Designing an antibody against a carrier domain-containing protein

The surface that this antibody Fv covers on its target, a carrier domain-containing protein, combines an aspartate-rich stretch with helices bearing leucine and valine. All structures and binding effects here are model predictions, and experiments might show something different.

Target sequence: MTTALAGTAEFRTLLEEELGLYLEEEDLDRPLDDFPDWDSVLLLRLVTVVERVVGRRIPVADLLEVRTFRQMHQVVTEP

Starting antibody: VH: QVQLVQSGAEVKKPGASVKVSCKAFGYTFTNYPIHWVRQAPGQGLEWVGWIRPYNGNTNYAQKFQGRVTMTRDTSISTAYMELSRLRSDDTAVYYCARFVPWKGLFDIWGQGTMVTVSS VL: DIQMTQSPSSVSASVGDRVTIACRASESVFFLLNWYQQRPGKAPQLLIYAASILQSGVPSRFSGSGSGTDFTLTINSLQPEDFATYYCQQTNNGITTFGGGTKLEIK

This is the structural model for those sequences.
Amino acid sequence: MTTALAGTAEFRTLLEEELGLYLEEEDLDRPLDDFPDWDSVLLLRLVTVVERVVGRRIPVADLLEVRTFRQMHQVVTEP
Amino acid sequence: QVQLVQSGAEVKKPGASVKVSCKAFGYTFTNYPIHWVRQAPGQGLEWVGWIRPYNGNTNYAQKFQGRVTMTRDTSISTAYMELSRLRSDDTAVYYCARFVPWKGLFDIWGQGTMVTVSS
Amino acid sequence: DIQMTQSPSSVSASVGDRVTIACRASESVFFLLNWYQQRPGKAPQLLIYAASILQSGVPSRFSGSGSGTDFTLTINSLQPEDFATYYCQQTNNGITTFGGGTKLEIK
């Protein structure tokens, strides 16, 4: 289950397919505020989808404090 | 030091217009929506609307549709709210606030601009 | 639009008391409910976000709870500087609504 999102390629695919966010690998390190489409609706959808894929609850408080999509990936993949 | 600094107090007669400014410091102005919230004396907070500075798109509360216009000048990191056809019940402090879309909250508020509408 | 109902509209309490303020949304806002403190003559300030997360610099005597439609702000061991008005807020589909506010007065 953890291998479903183990790499950044899988994470970018999830963002594209489930949220409609199209990011290059380099974009994962940009500040989240550079992405005006990233909002609370997409955050809620992300939480829903990731919990379904990984089969566990994820720490929403930690998600709200990340500064980049790479940090977001780290939060959702850590046990 | 992220901050929003608003223009000074205004005294207007009924039927006039007022334009309040809100200048952003310490962050990339175009990355965050600016909302306007007013508060009549002794009353609660009332949402007026927002502007997205990067493209100028707006959304106004239904109560203000047709009387409010929100604009911005990205070259000086400044948002504006203009309210027309003023009446005495528009007397309020008008706040601008920075909206954080992914948290759904206002993290930085301007100091407020008192607008008094009286004969 | 989602209506936010706060109760009580005002409360009188003494220093050291525990105070509880409620906010009810007309539809689920999930965990996306925020609390603001407004001291007299000042702009509102963010106090709690995502129902229960304290903003940086907020004392631990403040806590928030709830999800969906029913939310609570609690102040444990009330201090003189907590004399203020408290508002809940949500934003959905680009529309923001505030609760009516709760004015906390010291007895």

Numbering runs sequentially along each chain. Antibody residues are marked heavy or light, and each candidate is made from, and compared with, the reference: the best design so far.

1. Q: Would heavy p.Phe99Asn + heavy p.Gly104Leu make the antibody bind any differently from the reference? A: Yes, far more weakly, the model predicts. Neither CDR-H3 residue steadily touches the target beforehand, yet the candidate cannot be placed on it reliably. One or both positions may support the loop's shape.

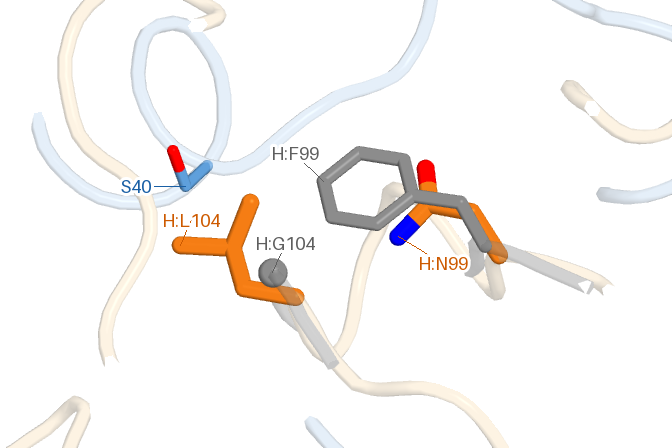
Heavy p.Phe99Asn + heavy p.Gly104Leu near target Ser40, with old side chains gray, new ones orange and target residues blue. These views use one predicted model apiece and draw its polar contacts as dashes; the text goes by what most predictions agree on, which may be fewer bonds.

2. Q: Does light p.Leu32Phe + light p.Ile53Leu improve binding? A: Yes, predicted binding improves, and this becomes the reference. Light position 32 in CDR-L1 still rests against target Ser40 and Leu44, and light position 53 in CDR-L2 against target Ala61. The hydrophobic fit may be closer, but these unchanged partners do not explain the gain.

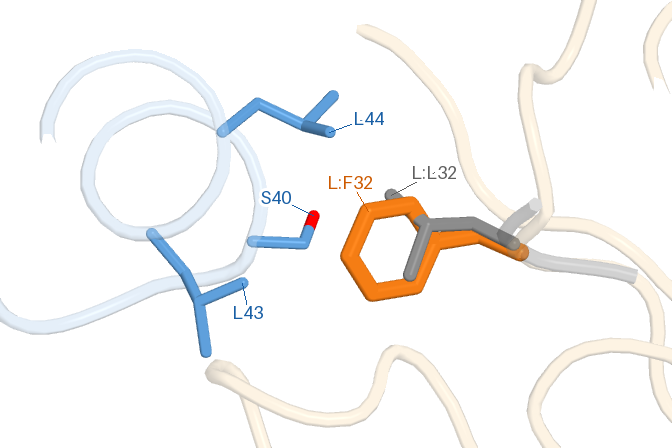
Light p.Leu32Phe with target Ser40, Leu43 and Leu44.

3. Q: Gain, loss or no change from light p.Phe30Tyr + light p.Phe31Asn? A: A large predicted loss. In the reference, both CDR-L1 rings cover target Leu44, and light Phe31 also meets target Val60. The candidate has no dependable bound arrangement, plausibly because more polar side chains suit this greasy patch poorly.

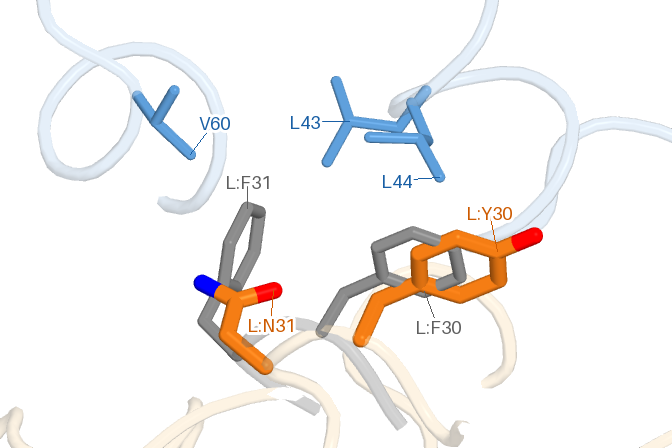
Light p.Phe30Tyr + light p.Phe31Asn with target Leu43, Leu44 and Val60.

4. Q: Up, down or flat: binding after heavy p.Trp102Glu + light p.Tyr49His? A: Far down in the model. Heavy Trp102 in CDR-H3 lies against target Leu32, Asp33, Trp38 and Asp39, while light Tyr49 in the framework hydrogen-bonds to target Glu65. With both replaced, the antibody's placement is uncertain. The aspartates may repel glutamate, though neither change is tested alone.

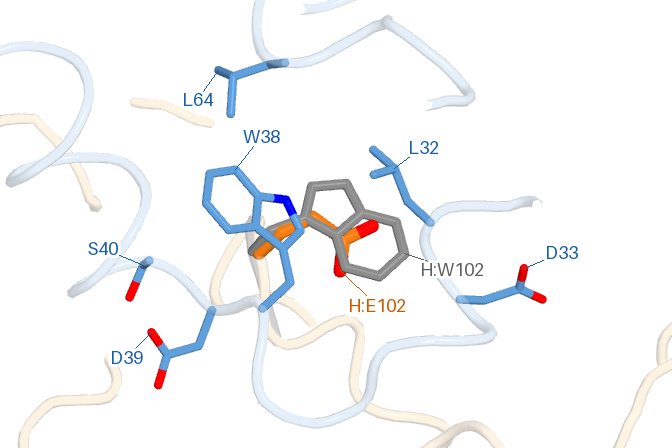
Heavy p.Trp102Glu, overlaid on the reference pose, with target Leu32, Asp33, Trp38 and Asp39.

5. Q: Would light p.Phe32Leu + light p.Asn93Phe alter binding? A: No, predicted binding is essentially the same, so the reference stays. Light Leu32 keeps target Ser40 and Leu44 as partners. Light Phe93 in CDR-L3 reaches target Val41, where asparagine makes no lasting contact, so an added contact need not bring a net gain.

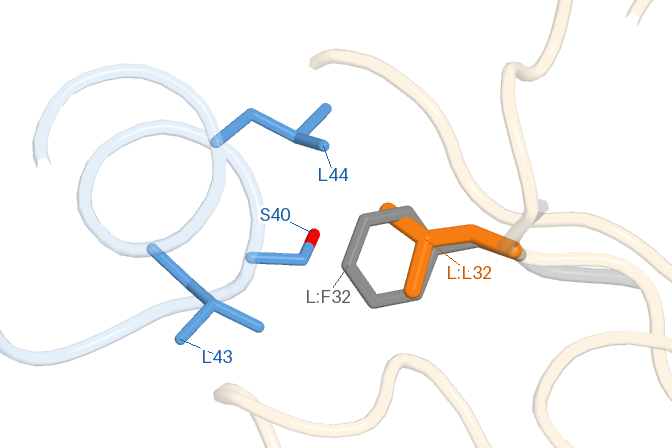
Light p.Phe32Leu with target Ser40, Leu43 and Leu44.

6. Q: Does heavy p.Pro101Asn improve binding? A: Yes, computed binding improves, and the change is carried forward. This CDR-H3 position keeps its packing against target Asp39 and its backbone hydrogen bond to target Ser40. Asparagine, a hydrogen-bond donor unlike proline, adds a bond to the backbone of target Pro36.

Next door, heavy Trp102 trades packing against target Asp33 for a hydrogen bond and reaches target Leu43 and Leu64. These gains seem to outweigh the lost salt bridge between heavy Lys103 and target Glu65.

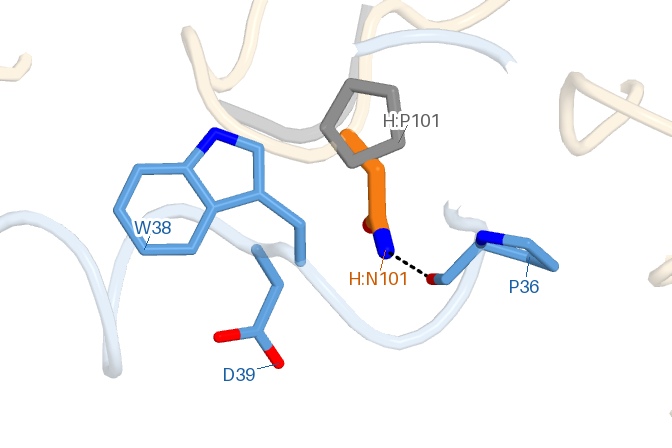
Heavy p.Pro101Asn with target Pro36, Trp38 and Asp39.

7. Q: Gain, loss or no change from heavy p.Gly104Leu? A: A large modelled loss. Leucine newly touches target Ser40, but heavy Trp102 loses its bond to target Asp33 and its contact with target Leu43, while light Phe30 leaves target Leu44. Bulk in place of glycine probably disturbs how the loop sits.

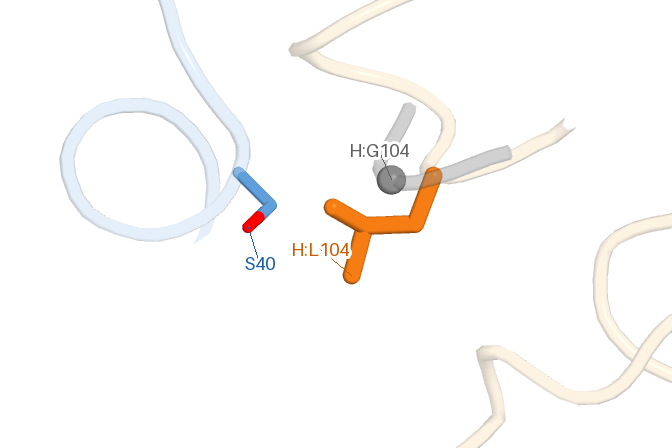
Heavy p.Gly104Leu with target Ser40.

8. Q: Up, down or flat: binding after heavy p.Gly104Leu + light p.Asn93Asp? A: Down, by prediction. Heavy Leu104 again meets target Serine 40, and heavy Trp102 suffers the same losses. Light Phe31 gains target Leu64, while light position 93 has no stable partner before or after. The leucine is the likelier cause.

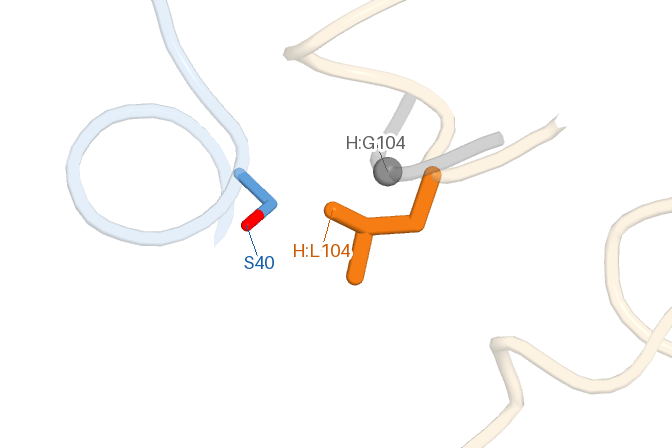
Heavy p.Gly104Leu beside target Ser40.

9. Q: Would heavy p.Lys103Trp make the antibody bind differently? A: Yes, it is expected to bind far more weakly. This CDR-H3 lysine lies along target Leu64 and hydrogen-bonds to its backbone. With tryptophan, no trustworthy complex emerges, perhaps because a broad, rigid ring cannot follow lysine's slender path.

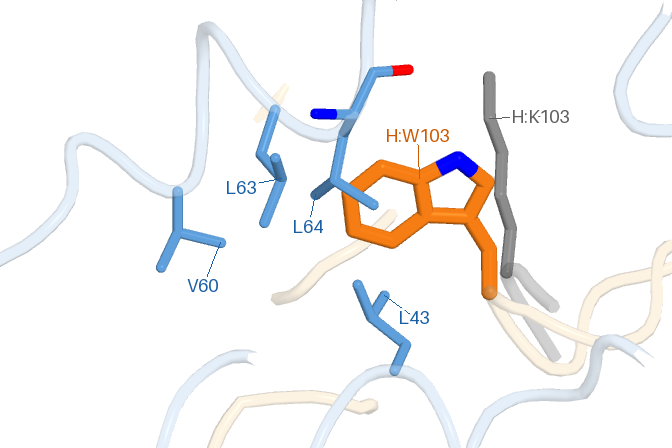
Heavy p.Lys103Trp, overlaid on the reference pose, with target Leu43, Val60, Leu63 and Leu64.

10. Q: Does heavy p.Gly104Leu + heavy p.Leu105Ile improve binding? A: No, predicted binding is far worse. Heavy Leu104 touches target Ser40, and heavy position 105 remains without a steady partner. Heavy Trp102 loses target Leu43 and Leu64, and its bond to target Asp33 gives way to packing, again suggesting a displaced loop.

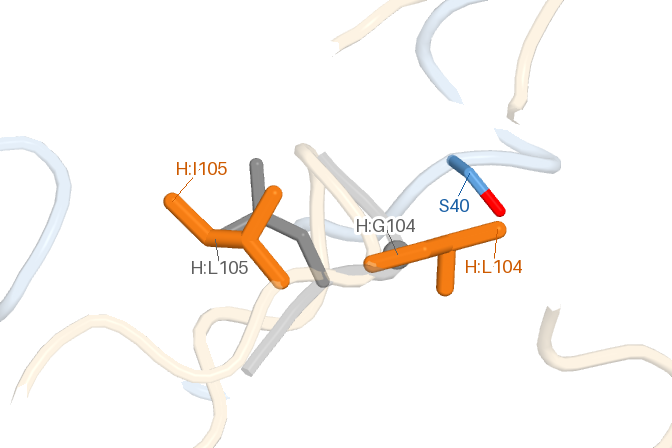
Heavy p.Gly104Leu + heavy p.Leu105Ile with target Ser40.

11. Q: Gain, loss or no change from heavy p.Leu105Ile + light p.Thr96Ser? A: A computed loss. Neither position, in CDR-H3 and CDR-L3 respectively, consistently meets the target before or after. Heavy Trp102 nevertheless loses target Leu43, so these conservative changes may act indirectly.

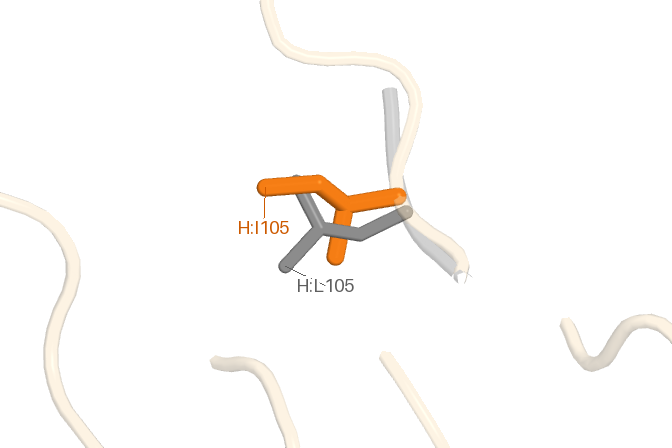
Heavy p.Leu105Ile, with no target residue near enough to draw.

12. Q: Up, down or flat: binding after heavy p.Phe99Gly + heavy p.Trp102Tyr? A: Far down, the model predicts. Heavy Tyr102 retains target Leu32, Trp38 and Asp39 but lacks tryptophan's links to target Asp33, Leu43 and Leu64. Light Leu53 also loses target Leu64. The smaller ring may span too little, and heavy Gly99, still without a target partner, may loosen the loop.

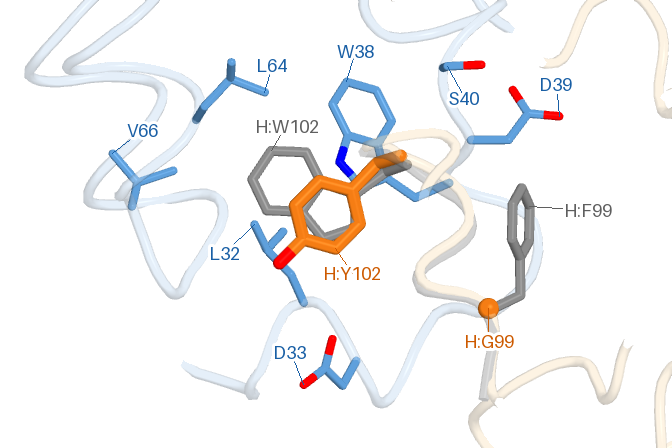
Heavy p.Phe99Gly + heavy p.Trp102Tyr with target Leu32, Asp33, Trp38, Asp39 and Leu64.

13. Q: Would heavy p.Arg52Ala alter binding? A: No, modelled binding is about the same, and the change is not kept. Alanine removes a hydrogen bond from CDR-H2 to the backbone of target Pro36. That bond appears dispensable, possibly because water can replace it.

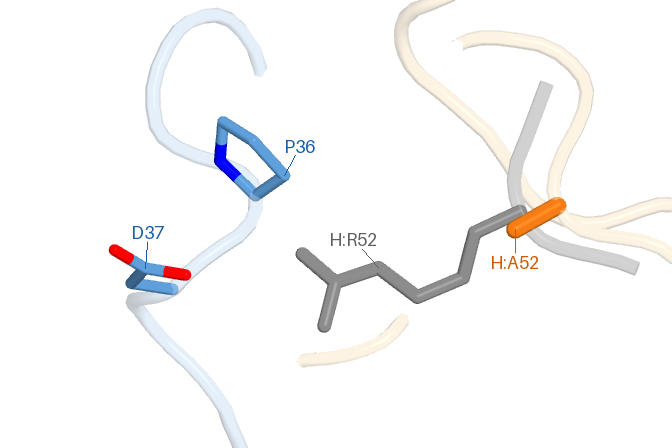
Heavy p.Arg52Ala with target Pro36 and Asp37.

14. Q: Does heavy p.Trp102Gln + light p.Phe31Ile improve binding? A: No, it makes predicted binding worse. Heavy Gln102 hydrogen-bonds to target Trp38 and the backbones of target Leu63 and Leu64, but of tryptophan's broad packing, only that against target Trp38 survives. Light Ile31 keeps target Val60.

Heavy Lys103 swaps its bond to target Leu64 for the salt bridge to target Glu65, while light Phe32 and light Leu53 lose target Leu43 and Leu64, respectively. The new polar links apparently cannot repay the lost packing.

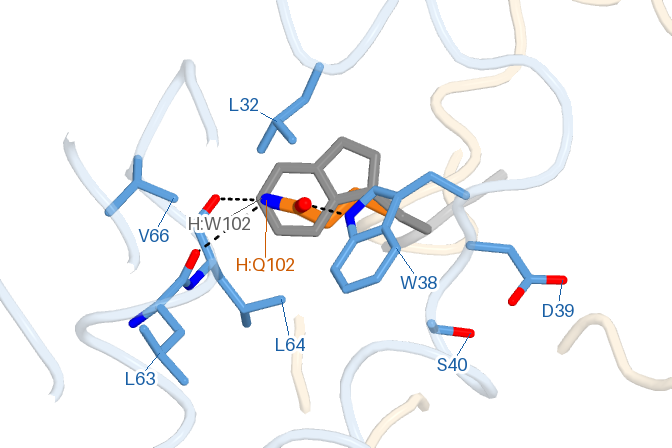
Heavy p.Trp102Gln with target Leu32, Trp38, Asp39, Leu63 and Leu64.

15. Q: Gain, loss or no change from light p.Phe30Gly? A: A predicted loss. Removing the ring removes its contact with target Leu44. This lone change suggests that covering that leucine matters, although glycine may also make CDR-L1 more flexible.

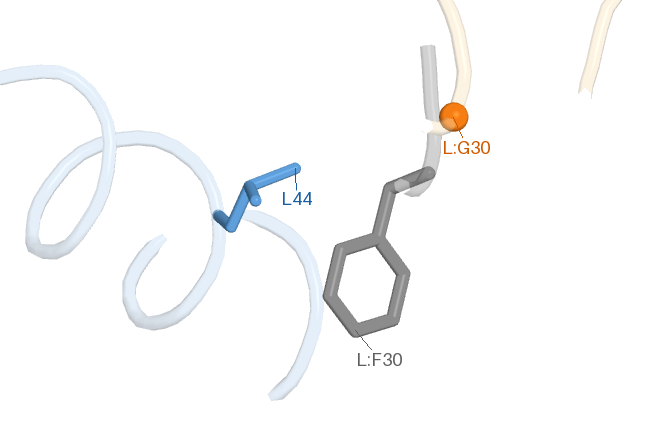
Light p.Phe30Gly with target Leu44.

16. Q: Up, down or flat: binding after heavy p.Tyr32Val + light p.Phe32Trp? A: Down in the model. In CDR-H1, valine still touches target Asp33 but lacks tyrosine's hydrogen bond to it. Light Trp32 keeps target Ser40 and Leu43 and adds target Leu64, which heavy Trp102 and light Leu53 both lose. Heavy Trp102 also exchanges its bond to target Asp33 for packing. Crowding and lost bonds could both contribute.

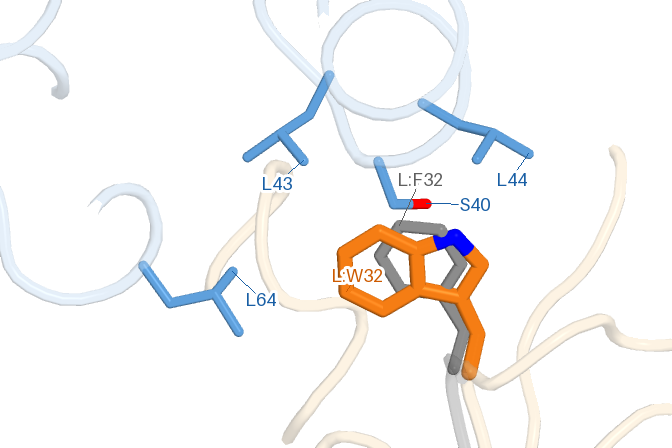
Light p.Phe32Trp with target Ser40, Leu43, Leu44 and Leu64.

17. Q: Would heavy p.Phe99Leu + light p.Phe32Leu make the antibody bind differently? A: Yes, more strongly by prediction, and this becomes the reference. Light position 32 shifts from target Ser40 and Leu43 to target Leu44, while heavy position 99 still has no regular target contact. Leucine there may support CDR-H3 better, but the contacts do not reveal which change helps.

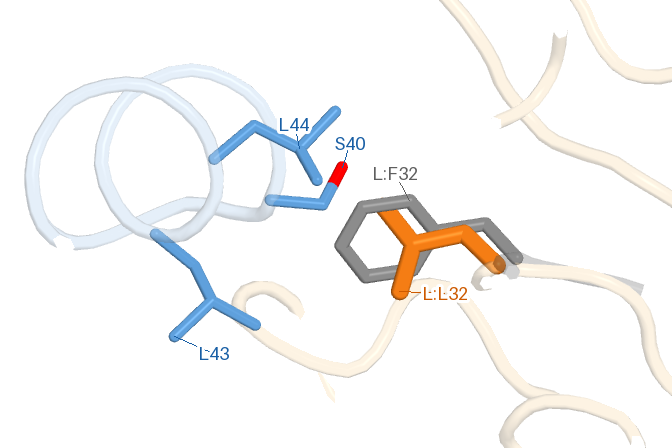
Light p.Phe32Leu beside target Ser40, Leu43 and Leu44.

18. Q: Does heavy p.Asn101Lys + light p.Phe31Ile improve binding? A: No, computed binding is far worse. Heavy Lys101 keeps target Asp39 and Ser40 and leans on target Pro36, but loses asparagine's bonds to the backbones of target Pro36 and Trp38. Light Ile31 holds only target Val60, giving up target Leu43 and Leu64's helix-side neighbour Leu44.

Heavy Trp102 gains packing against target Asp33 but loses target Leu43 and Leu64. Although heavy Lys103 regains its salt bridge to target Glu65, charge attraction seems a poor substitute for fit.

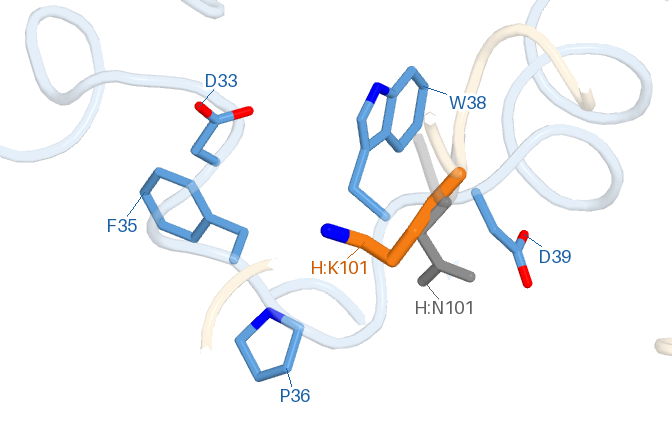
Heavy p.Asn101Lys with target Asp33, Pro36, Trp38 and Asp39.

The best design overall is candidate 17, predicted to bind far better than the start. It carries heavy p.Phe99Leu + heavy p.Pro101Asn + light p.Ile53Leu, with light position 32 back at its original leucine.

Final antibody: VH: QVQLVQSGAEVKKPGASVKVSCKAFGYTFTNYPIHWVRQAPGQGLEWVGWIRPYNGNTNYAQKFQGRVTMTRDTSISTAYMELSRLRSDDTAVYYCARLVNWKGLFDIWGQGTMVTVSS VL: DIQMTQSPSSVSASVGDRVTIACRASESVFFLLNWYQQRPGKAPQLLIYAASLLQSGVPSRFSGSGSGTDFTLTINSLQPEDFATYYCQQTNNGITTFGGGTKLEIK

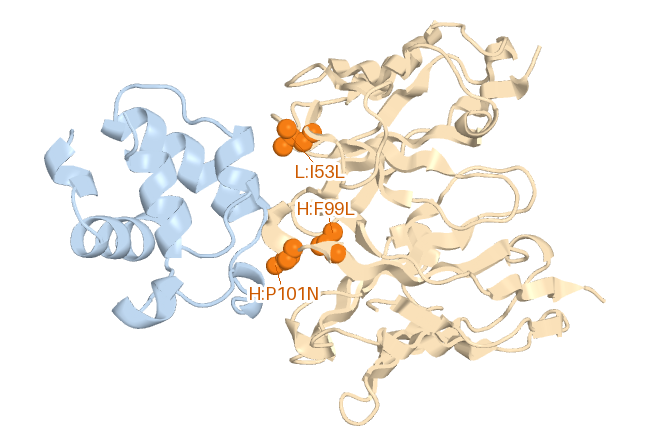
The final complex, with the target pale blue, the antibody pale orange and side chains that differ from the start as orange spheres.

Along the target's acidic stretch, the predictions favor neutral hydrogen-bonding side chains: heavy Asn101 for the backbones of target Pro36 and Trp38, and probably heavy Tyr32 for target Asp33. They favor a large aromatic, heavy Trp102, to bridge that stretch and target Leu43 and Leu64, followed by slender heavy Lys103 and tiny heavy Gly104. Over the helices they favor hydrophobic cover: light Phe30, Phe31 and Leu32 around target Leu44, and light Leu53 at target Ala61 and Leu64, with light Tyr49 bonding to target Glu65 alongside.

The predictions argue against bulk at heavy positions 103 and 104 and against stripping the ring from light Phe30. Less directly, paired changes warn against replacing heavy Trp102 or light Phe31, or giving up a hydrophobic side chain at heavy position 99. In these models, a new contact tends not to pay when it costs heavy Trp102 its packing.